Scientist: The target is a peptide-binding protein from Roseobacteraceae, and the site is a patch of strands and neighboring loops. The binder is a nanobody, and both chains are numbered sequentially.

Target sequence: MRLLAILLCLWTLPVWATQEAWPALHDVSGVAAHDVLNIRQAPSASAPIIGSFEPDAQNIEVIRPDDHHGWGLINTGEGGGWVSLRFLTRQPGQWAGAMPPVAHCGGTEPFWFFEVTGETLSYDAMAGGARDYRITQSGPAQGRRDSFHMIAEGPQGAAIAALTARACSDGMSDRAYGLAVDLLLHGNDGWQHQTGCCSLSR

Starting nanobody: QVQLQESGGGLVQPGGSLRLSCAASGFTISKSSVSWVRQAPGEGREWVSSIIRKGDGIYYADSVKGRFTIARDNVKNTLYLLMDSLKSDDTAVYYCARLSPPKFRISWGQGTQVTVSS

Structure prediction before any mutation:
Amino acid sequence: MRLLAILLCLWTLPVWATQEAWPALHDVSGVAAHDVLNIRQAPSASAPIIGSFEPDAQNIEVIRPDDHHGWGLINTGEGGGWVSLRFLTRQPGQWAGAMPPVAHCGGTEPFWFFEVTGETLSYDAMAGGARDYRITQSGPAQGRRDSFHMIAEGPQGAAIAALTARACSDGMSDRAYGLAVDLLLHGNDGWQHQTGCCSLSR
Amino acid sequence: QVQLQESGGGLVQPGGSLRLSCAASGFTISKSSVSWVRQAPGEGREWVSSIIRKGDGIYYADSVKGRFTIARDNVKNTLYLLMDSLKSDDTAVYYCARLSPPKFRISWGQGTQVTVSS
Repeated sequence: MRLLAILLCLWTLPVWATQEAWPALHDVSGVAAHDVLNIRQAPSASAPIIGSFEPDAQNIEVIRPDDHHGWGLINTGEGGGWVSLRFLTRQPGQWAGAMPPVAHCGGTEPFWFFEVTGETLSYDAMAGGARDYRITQSGPAQGRRDSFHMIAEGPQGAAIAALTARACSDGMSDRAYGLAVDLLLHGNDGWQHQTGCCSLSR
Repeated sequence: QVQLQESGGGLVQPGGSLRLSCAASGFTISKSSVSWVRQAPGEGREWVSSIIRKGDGIYYADSVKGRFTIARDNVKNTLYLLMDSLKSDDTAVYYCARLSPPKFRISWGQGTQVTVSS
């Protein structure tokens, strides 16, 4: 009787689902080779088409789903568009609490940006000069599923990026962003604090 | 291809005026965020002024506010910087720049020299 009870408990354990995180990189899937994945003005199959992705397109950043989780918000040019999520496959490792594959961050007060390539954080701005930093640590905040950090070091000092999964606007376009950033730069004149948005697409 | 070409620089006395031009090709100035940036010899770059696409906002650095005017001509696809009450501290190479999301990439022109000297 005790062995049967143990086996029944193991067989009745709930299936644990990994929560989806946004933004996340996706690849086009289930689209015929001579067709395209339409980008629409609104999250509806009857909405006007404003662009397309090729059937083999990769590394598409979906900012967030619509309310019914049928459509994903993406950027095309300097504005947003919607694609059917049934034709997108989420890339592995992009779940709630996992460090997103941040590609770029930037802001407008001042005008600044950085790009991430491997372990290199390449910073530039309209004021000052370009600098490279080496990322020495990155990951989620303790006990959070929506907060992340990158710590980087270079000859001029440290760069620390704190990222939060939330709606973000760059203040200069109609693009949507799903990651906000606080960038702290330590240099010869002490600490500077800059804010902006991040994207995962290259 | 995005290209930016500055012109209109030169030698001017303190208190004088200049108009810089930036001819753009490969993009539409009225649909873009565009800026003037300057660099004096041996100095870092200094942001001067911008027109931001969203809301058509116009912004100036404190060092030039009230003396410089940024403007655009959408027919000629050209950005201007009207500089009045010039000072020796305004001596620099002036660059036209386009800021392009998502990567926030900056496309630079080749620059035009402004020298304010007696």

Colleague: Every structure here is modeled, so each effect on binding is a prediction, not a measurement.

Scientist: In the first round, does I106M in CDR3 reduce the binder's affinity?

Colleague: No, predicted affinity stays about the same, so the change is not kept. Isoleucine rests against target F113, A125 and M126, while methionine retains only M126. Binder P102 picks up target Y177, which may compensate.

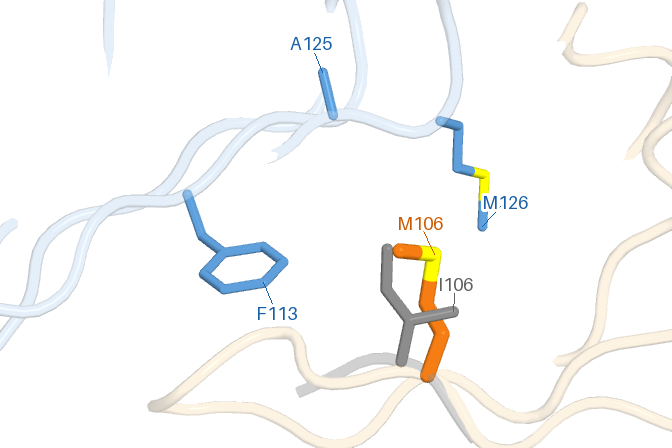
I106M near target F113, A125 and M126, with the old side chain gray, the new one orange and target residues blue. Each close-up shows one of several predicted models, with close polar atoms joined by dashes; some don't hold up in repeat predictions, and the text doesn't count them.

Scientist: Does the R53Y variant, in CDR2, bind less well than the starting design?

Colleague: Yes, less well in the prediction. Arginine forms a salt bridge with target E78, whereas neutral tyrosine only grazes target M172. Losing the charge pair probably explains the drop.

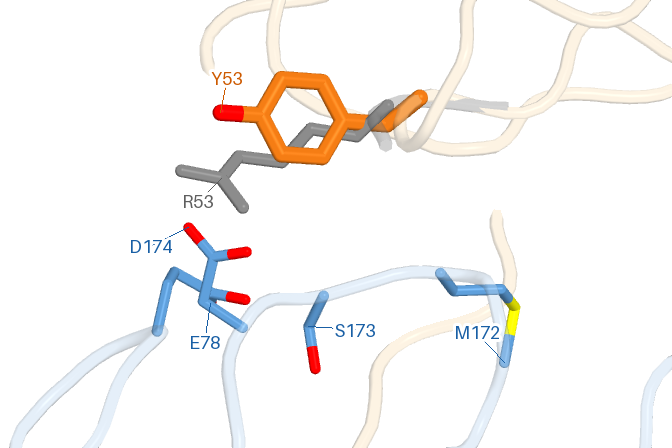
R53Y beside target E78, M172, S173 and D174.

Scientist: Does K54R+A97S make it a weaker binder?

Colleague: Yes, it is predicted to be weaker. In CDR2, K54 lies along target G171, M172 and S173, with a backbone hydrogen bond to M172. Arginine bonds to target S169 and G171 instead, and binder R53 loses its salt bridge. Position 97 in CDR3 hardly reaches target M126 either way. The CDR2 rearrangement looks responsible, but neither change is isolated.

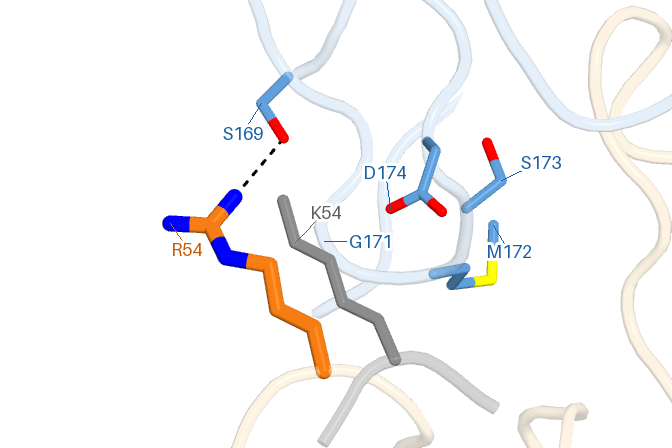
K54R beside target S169, G171, M172 and S173.

Scientist: Does R105K in CDR3 reduce affinity?

Colleague: No, computed affinity is about level, so R105 stays. Arginine has no stable partner, while lysine meets target F113 and forms a salt bridge with target E115. The added contacts bring no clear benefit.

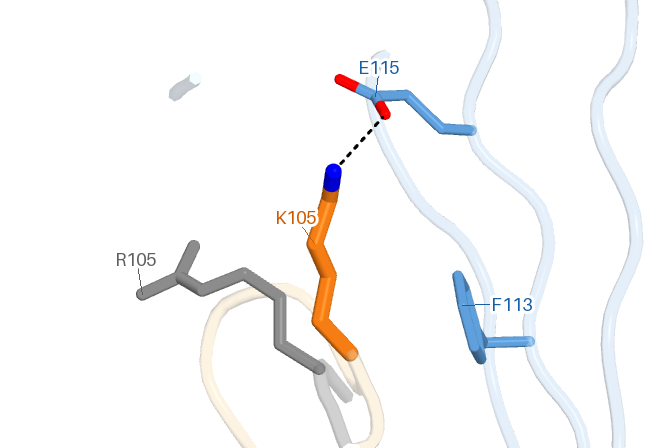
R105K near target F113 and E115.

Scientist: Does the CDR1 variant K31T+S33N bind less well?

Colleague: No, it is expected to bind about as well, and is set aside. Threonine gives up a marginal contact with target E78, and asparagine sits closer against target M172 than serine does. Binder K54 loses its backbone bond, possibly offsetting that gain.

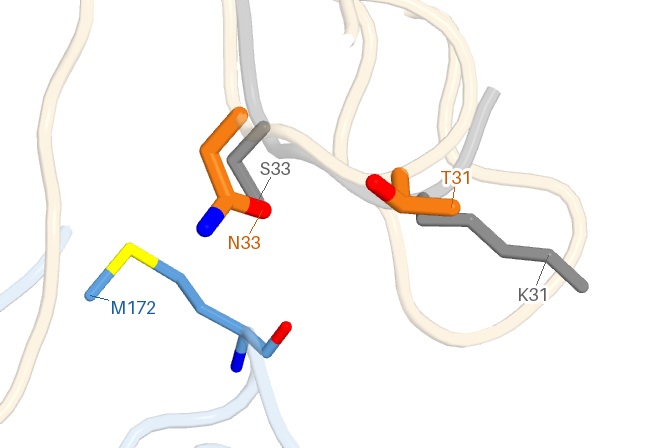
K31T+S33N with target M172.

Scientist: Does I52Q+L99I weaken the binder?

Colleague: No, modeled binding is essentially unchanged, and neither change is kept. In CDR2, glutamine trades hydrophobic contact with target F111 and M172 for a hydrogen bond to target E109. In CDR3, isoleucine keeps leucine's contacts with target F111 and M172 and adds M126. Gains and losses may cancel.

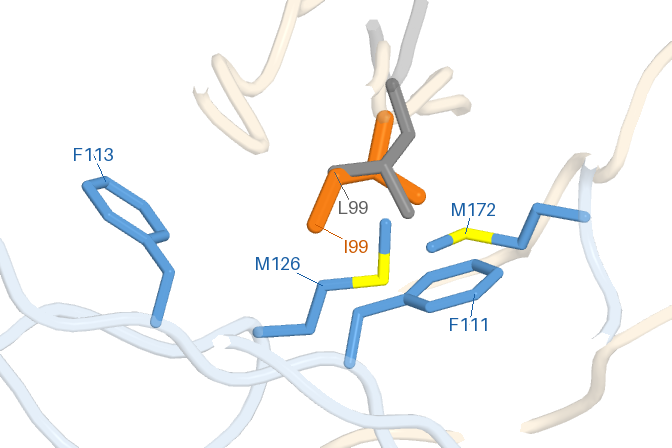
L99I among target F111, F113, M126 and M172.

Scientist: Does K54W reduce affinity?

Colleague: Yes, predicted affinity falls sharply. A bulky indole may not fit where lysine follows the target loop around M172. The variant cannot be placed reliably, though, so its contacts offer no explanation.

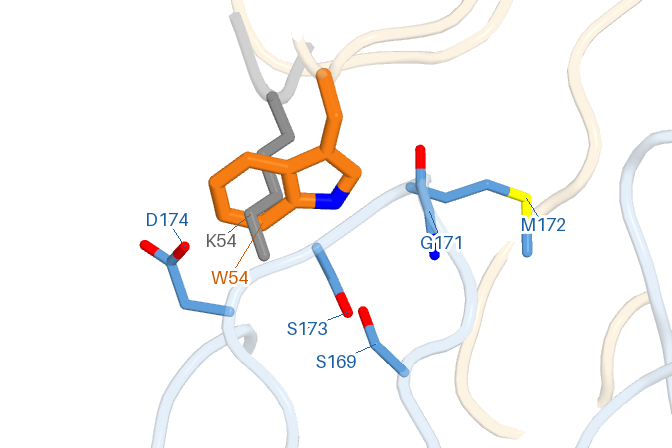
K54W with target S169, G171, M172 and S173.

Scientist: Does the K54A+K103Q variant bind less well?

Colleague: Yes, the prediction is poorer. Alanine loses lysine's hold on that same target loop. In CDR3, glutamine keeps target H104 but lets go of target R202. The result fits a preference for K54, although either change could contribute.

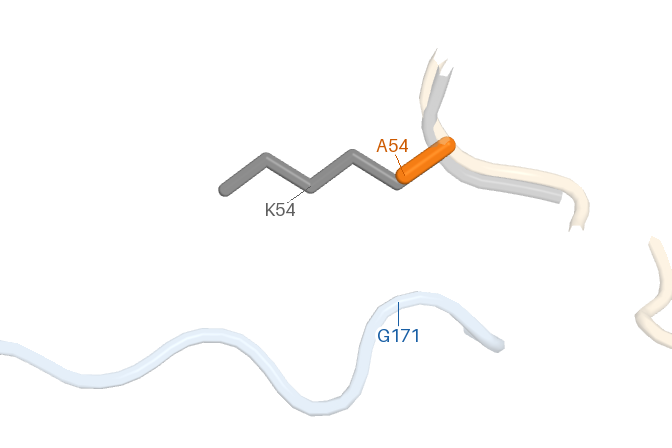
K54A near target G171, with the old binder laid onto the new pose.

Scientist: Does F104R in CDR3 make it a weaker binder?

Colleague: Yes, weaker in the model. The phenyl ring nestles among target C105, G106, F113, D170, M172 and Y177. Arginine contacts only target H104 and Y177, hydrogen bonding to the latter. A flexible, charged chain seems a poor substitute for a ring in this partly hydrophobic pocket.

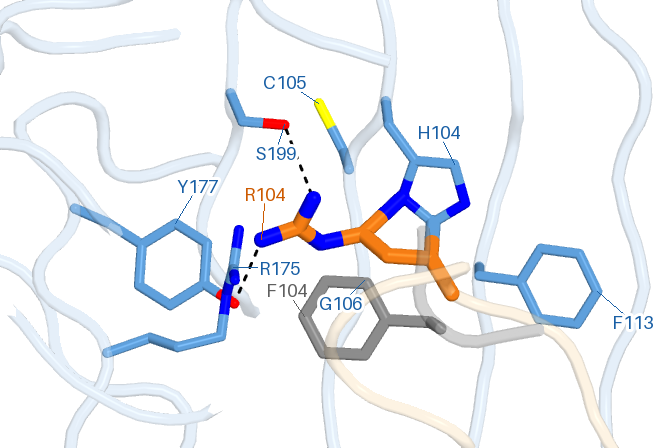
F104R among target H104, C105, G106, F113 and Y177.

Scientist: And does F104T reduce affinity?

Colleague: Yes, it lowers predicted affinity too. Threonine touches target H104 and F113 and hydrogen bonds to target E115, but loses most of the ring's partners. Both replacements also cost binder K54 its backbone bond, and a new polar bond apparently cannot cover these losses.

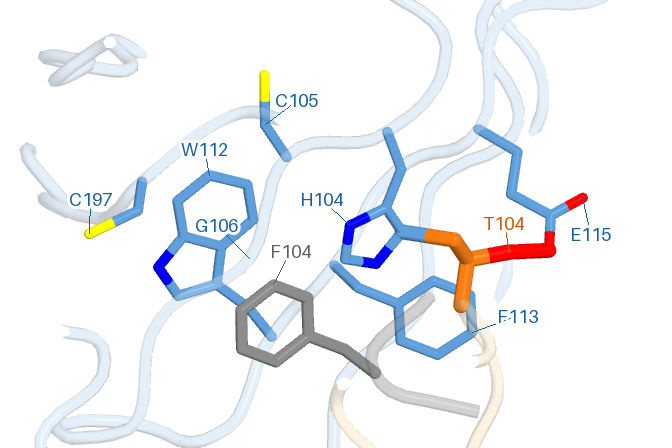
F104T among target H104, C105, F113 and E115.

Scientist: Does the P101D variant, in CDR3, bind less well?

Colleague: No, about as well by prediction, so the starting sequence remains the best design so far. Proline leans on target M172 and R175, while aspartate only skims target M172 and S173. Those proline contacts appear dispensable here.

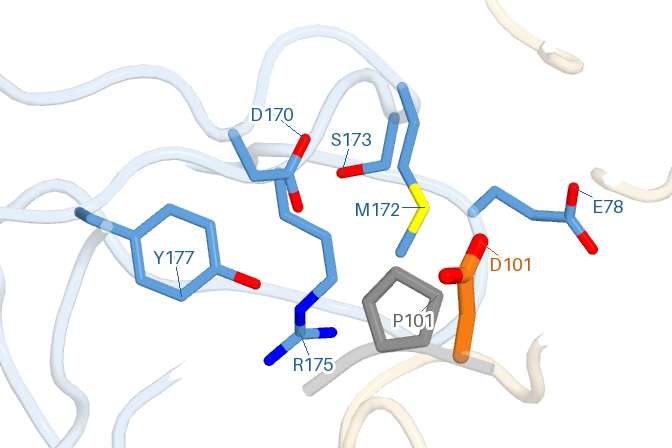
P101D near target M172, S173 and R175.

Scientist: Does P102E, next door, weaken the binder?

Colleague: No, it is predicted to be far stronger and becomes the best design so far. Proline rests on target R175, while glutamate only brushes target G77 and R175. Binder P101 gains target E78 and S173, plus a backbone hydrogen bond to target Y177, as binder F104 leaves target D170 and M172. The loop may settle more favorably, perhaps helped by attraction to R175, since glutamate's direct contacts hardly explain so large a gain.

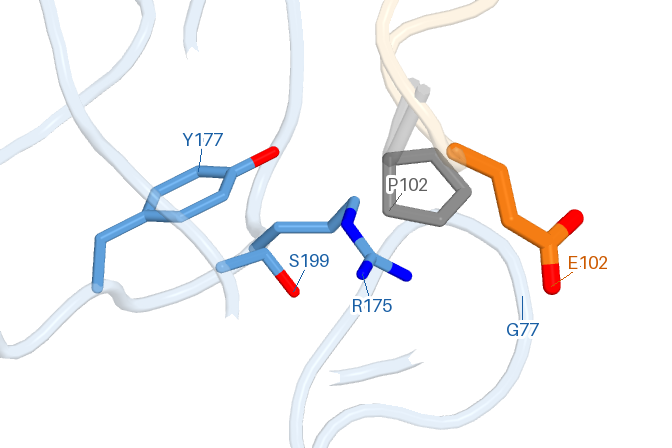
P102E near target G77, R175 and Y177.

Scientist: With E102 carried forward, does S100W+F104Y in CDR3 reduce affinity?

Colleague: No, it raises predicted affinity, giving a new best design so far. Tyrosine keeps a ring against target H104, C105 and F113 and adds a hydrogen bond to target S199, though binder P101 loses its bond to target Y177. Position 100 swaps a glancing contact with target M172 for one with F111. A ring that can also hydrogen bond is a plausible reason, but the gain belongs to the pair.

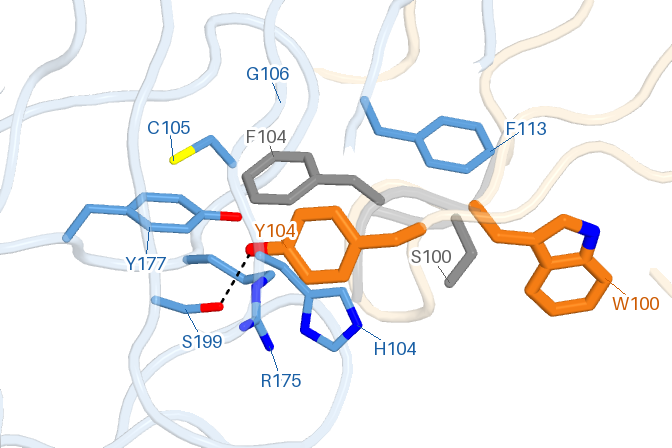
S100W+F104Y with target H104, C105, F113 and S199.

Scientist: Does the R53A+Y104F variant bind less well than that design?

Colleague: Yes, it is expected to bind less well, so both changes are dropped. Alanine removes the salt bridge to target E78. Phenylalanine touches more of the pocket, including target F111 and Y177, but lacks the hydroxyl to bond with target S199. Either loss could matter, and the first echoes R53Y.

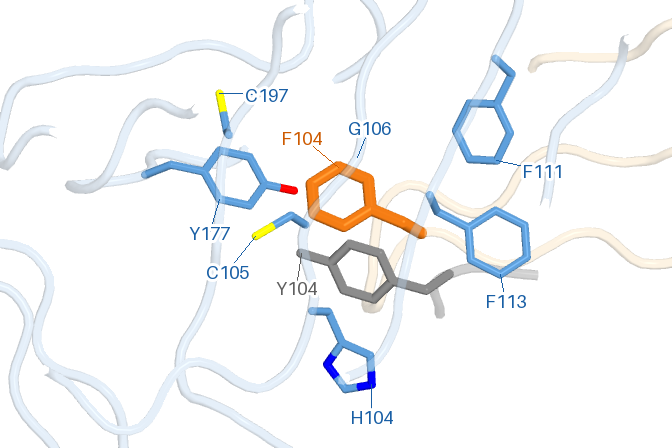
Y104F among target H104, F111, F113 and Y177.

Scientist: Does I52Y+P101Q make it a weaker binder?

Colleague: Yes, computed binding is weaker. Both positions still meet target M172, and tyrosine adds target T108, while binder E102 stops resting against target E78. These modest shifts do not clearly explain the decline.

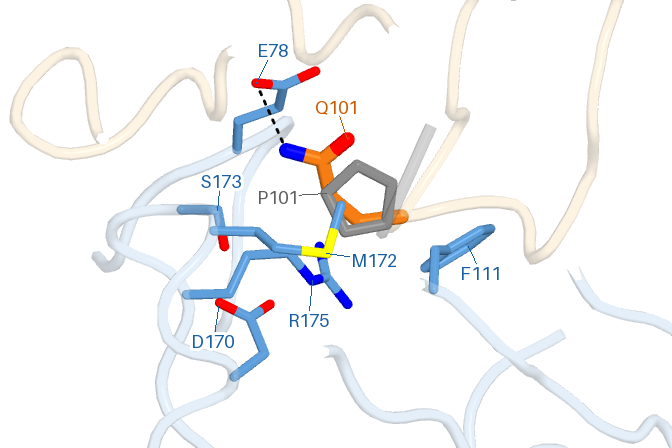
P101Q near target E78, M172, S173 and R175.

Scientist: Which design comes out best overall?

Colleague: The one carrying S100W+P102E+F104Y. It is predicted to bind far better than the start, with a confidently modeled interface.

Final sequence: QVQLQESGGGLVQPGGSLRLSCAASGFTISKSSVSWVRQAPGEGREWVSSIIRKGDGIYYADSVKGRFTIARDNVKNTLYLLMDSLKSDDTAVYYCARLWPEKYRISWGQGTQVTVSS

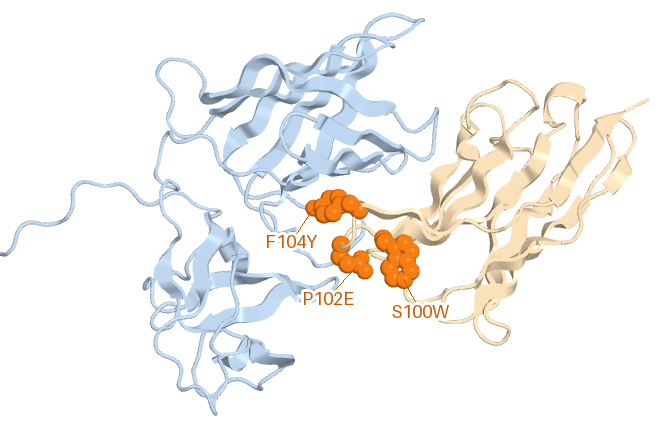
The final complex, with the target pale blue, the binder pale orange and the side chains of S100W+P102E+F104Y as orange spheres.

Scientist: So what does this target want from a binder?

Colleague: The predictions favor a hydrophobic center with polar anchors around it. Binder L99 and I106 cover target F111 and M126, and framework V37, W47 and W108 also surround M126. Framework R45 pairs with target D124, although no round tests these framework positions.

In CDR2, they favor arginine at 53, facing target E78, and lysine at 54, along the target's M172 loop. In CDR3, they favor glutamate over proline at 102, the clearest single gain, and an aromatic ring at 104, best as tyrosine together with W100.

They argue against a small or charged residue at 104, removing the charge at 53, combining Y52 with Q101, and replacing K54, especially with tryptophan. An extra hydrogen bond or salt bridge does not reliably improve predicted binding, so weigh each against the contacts it displaces.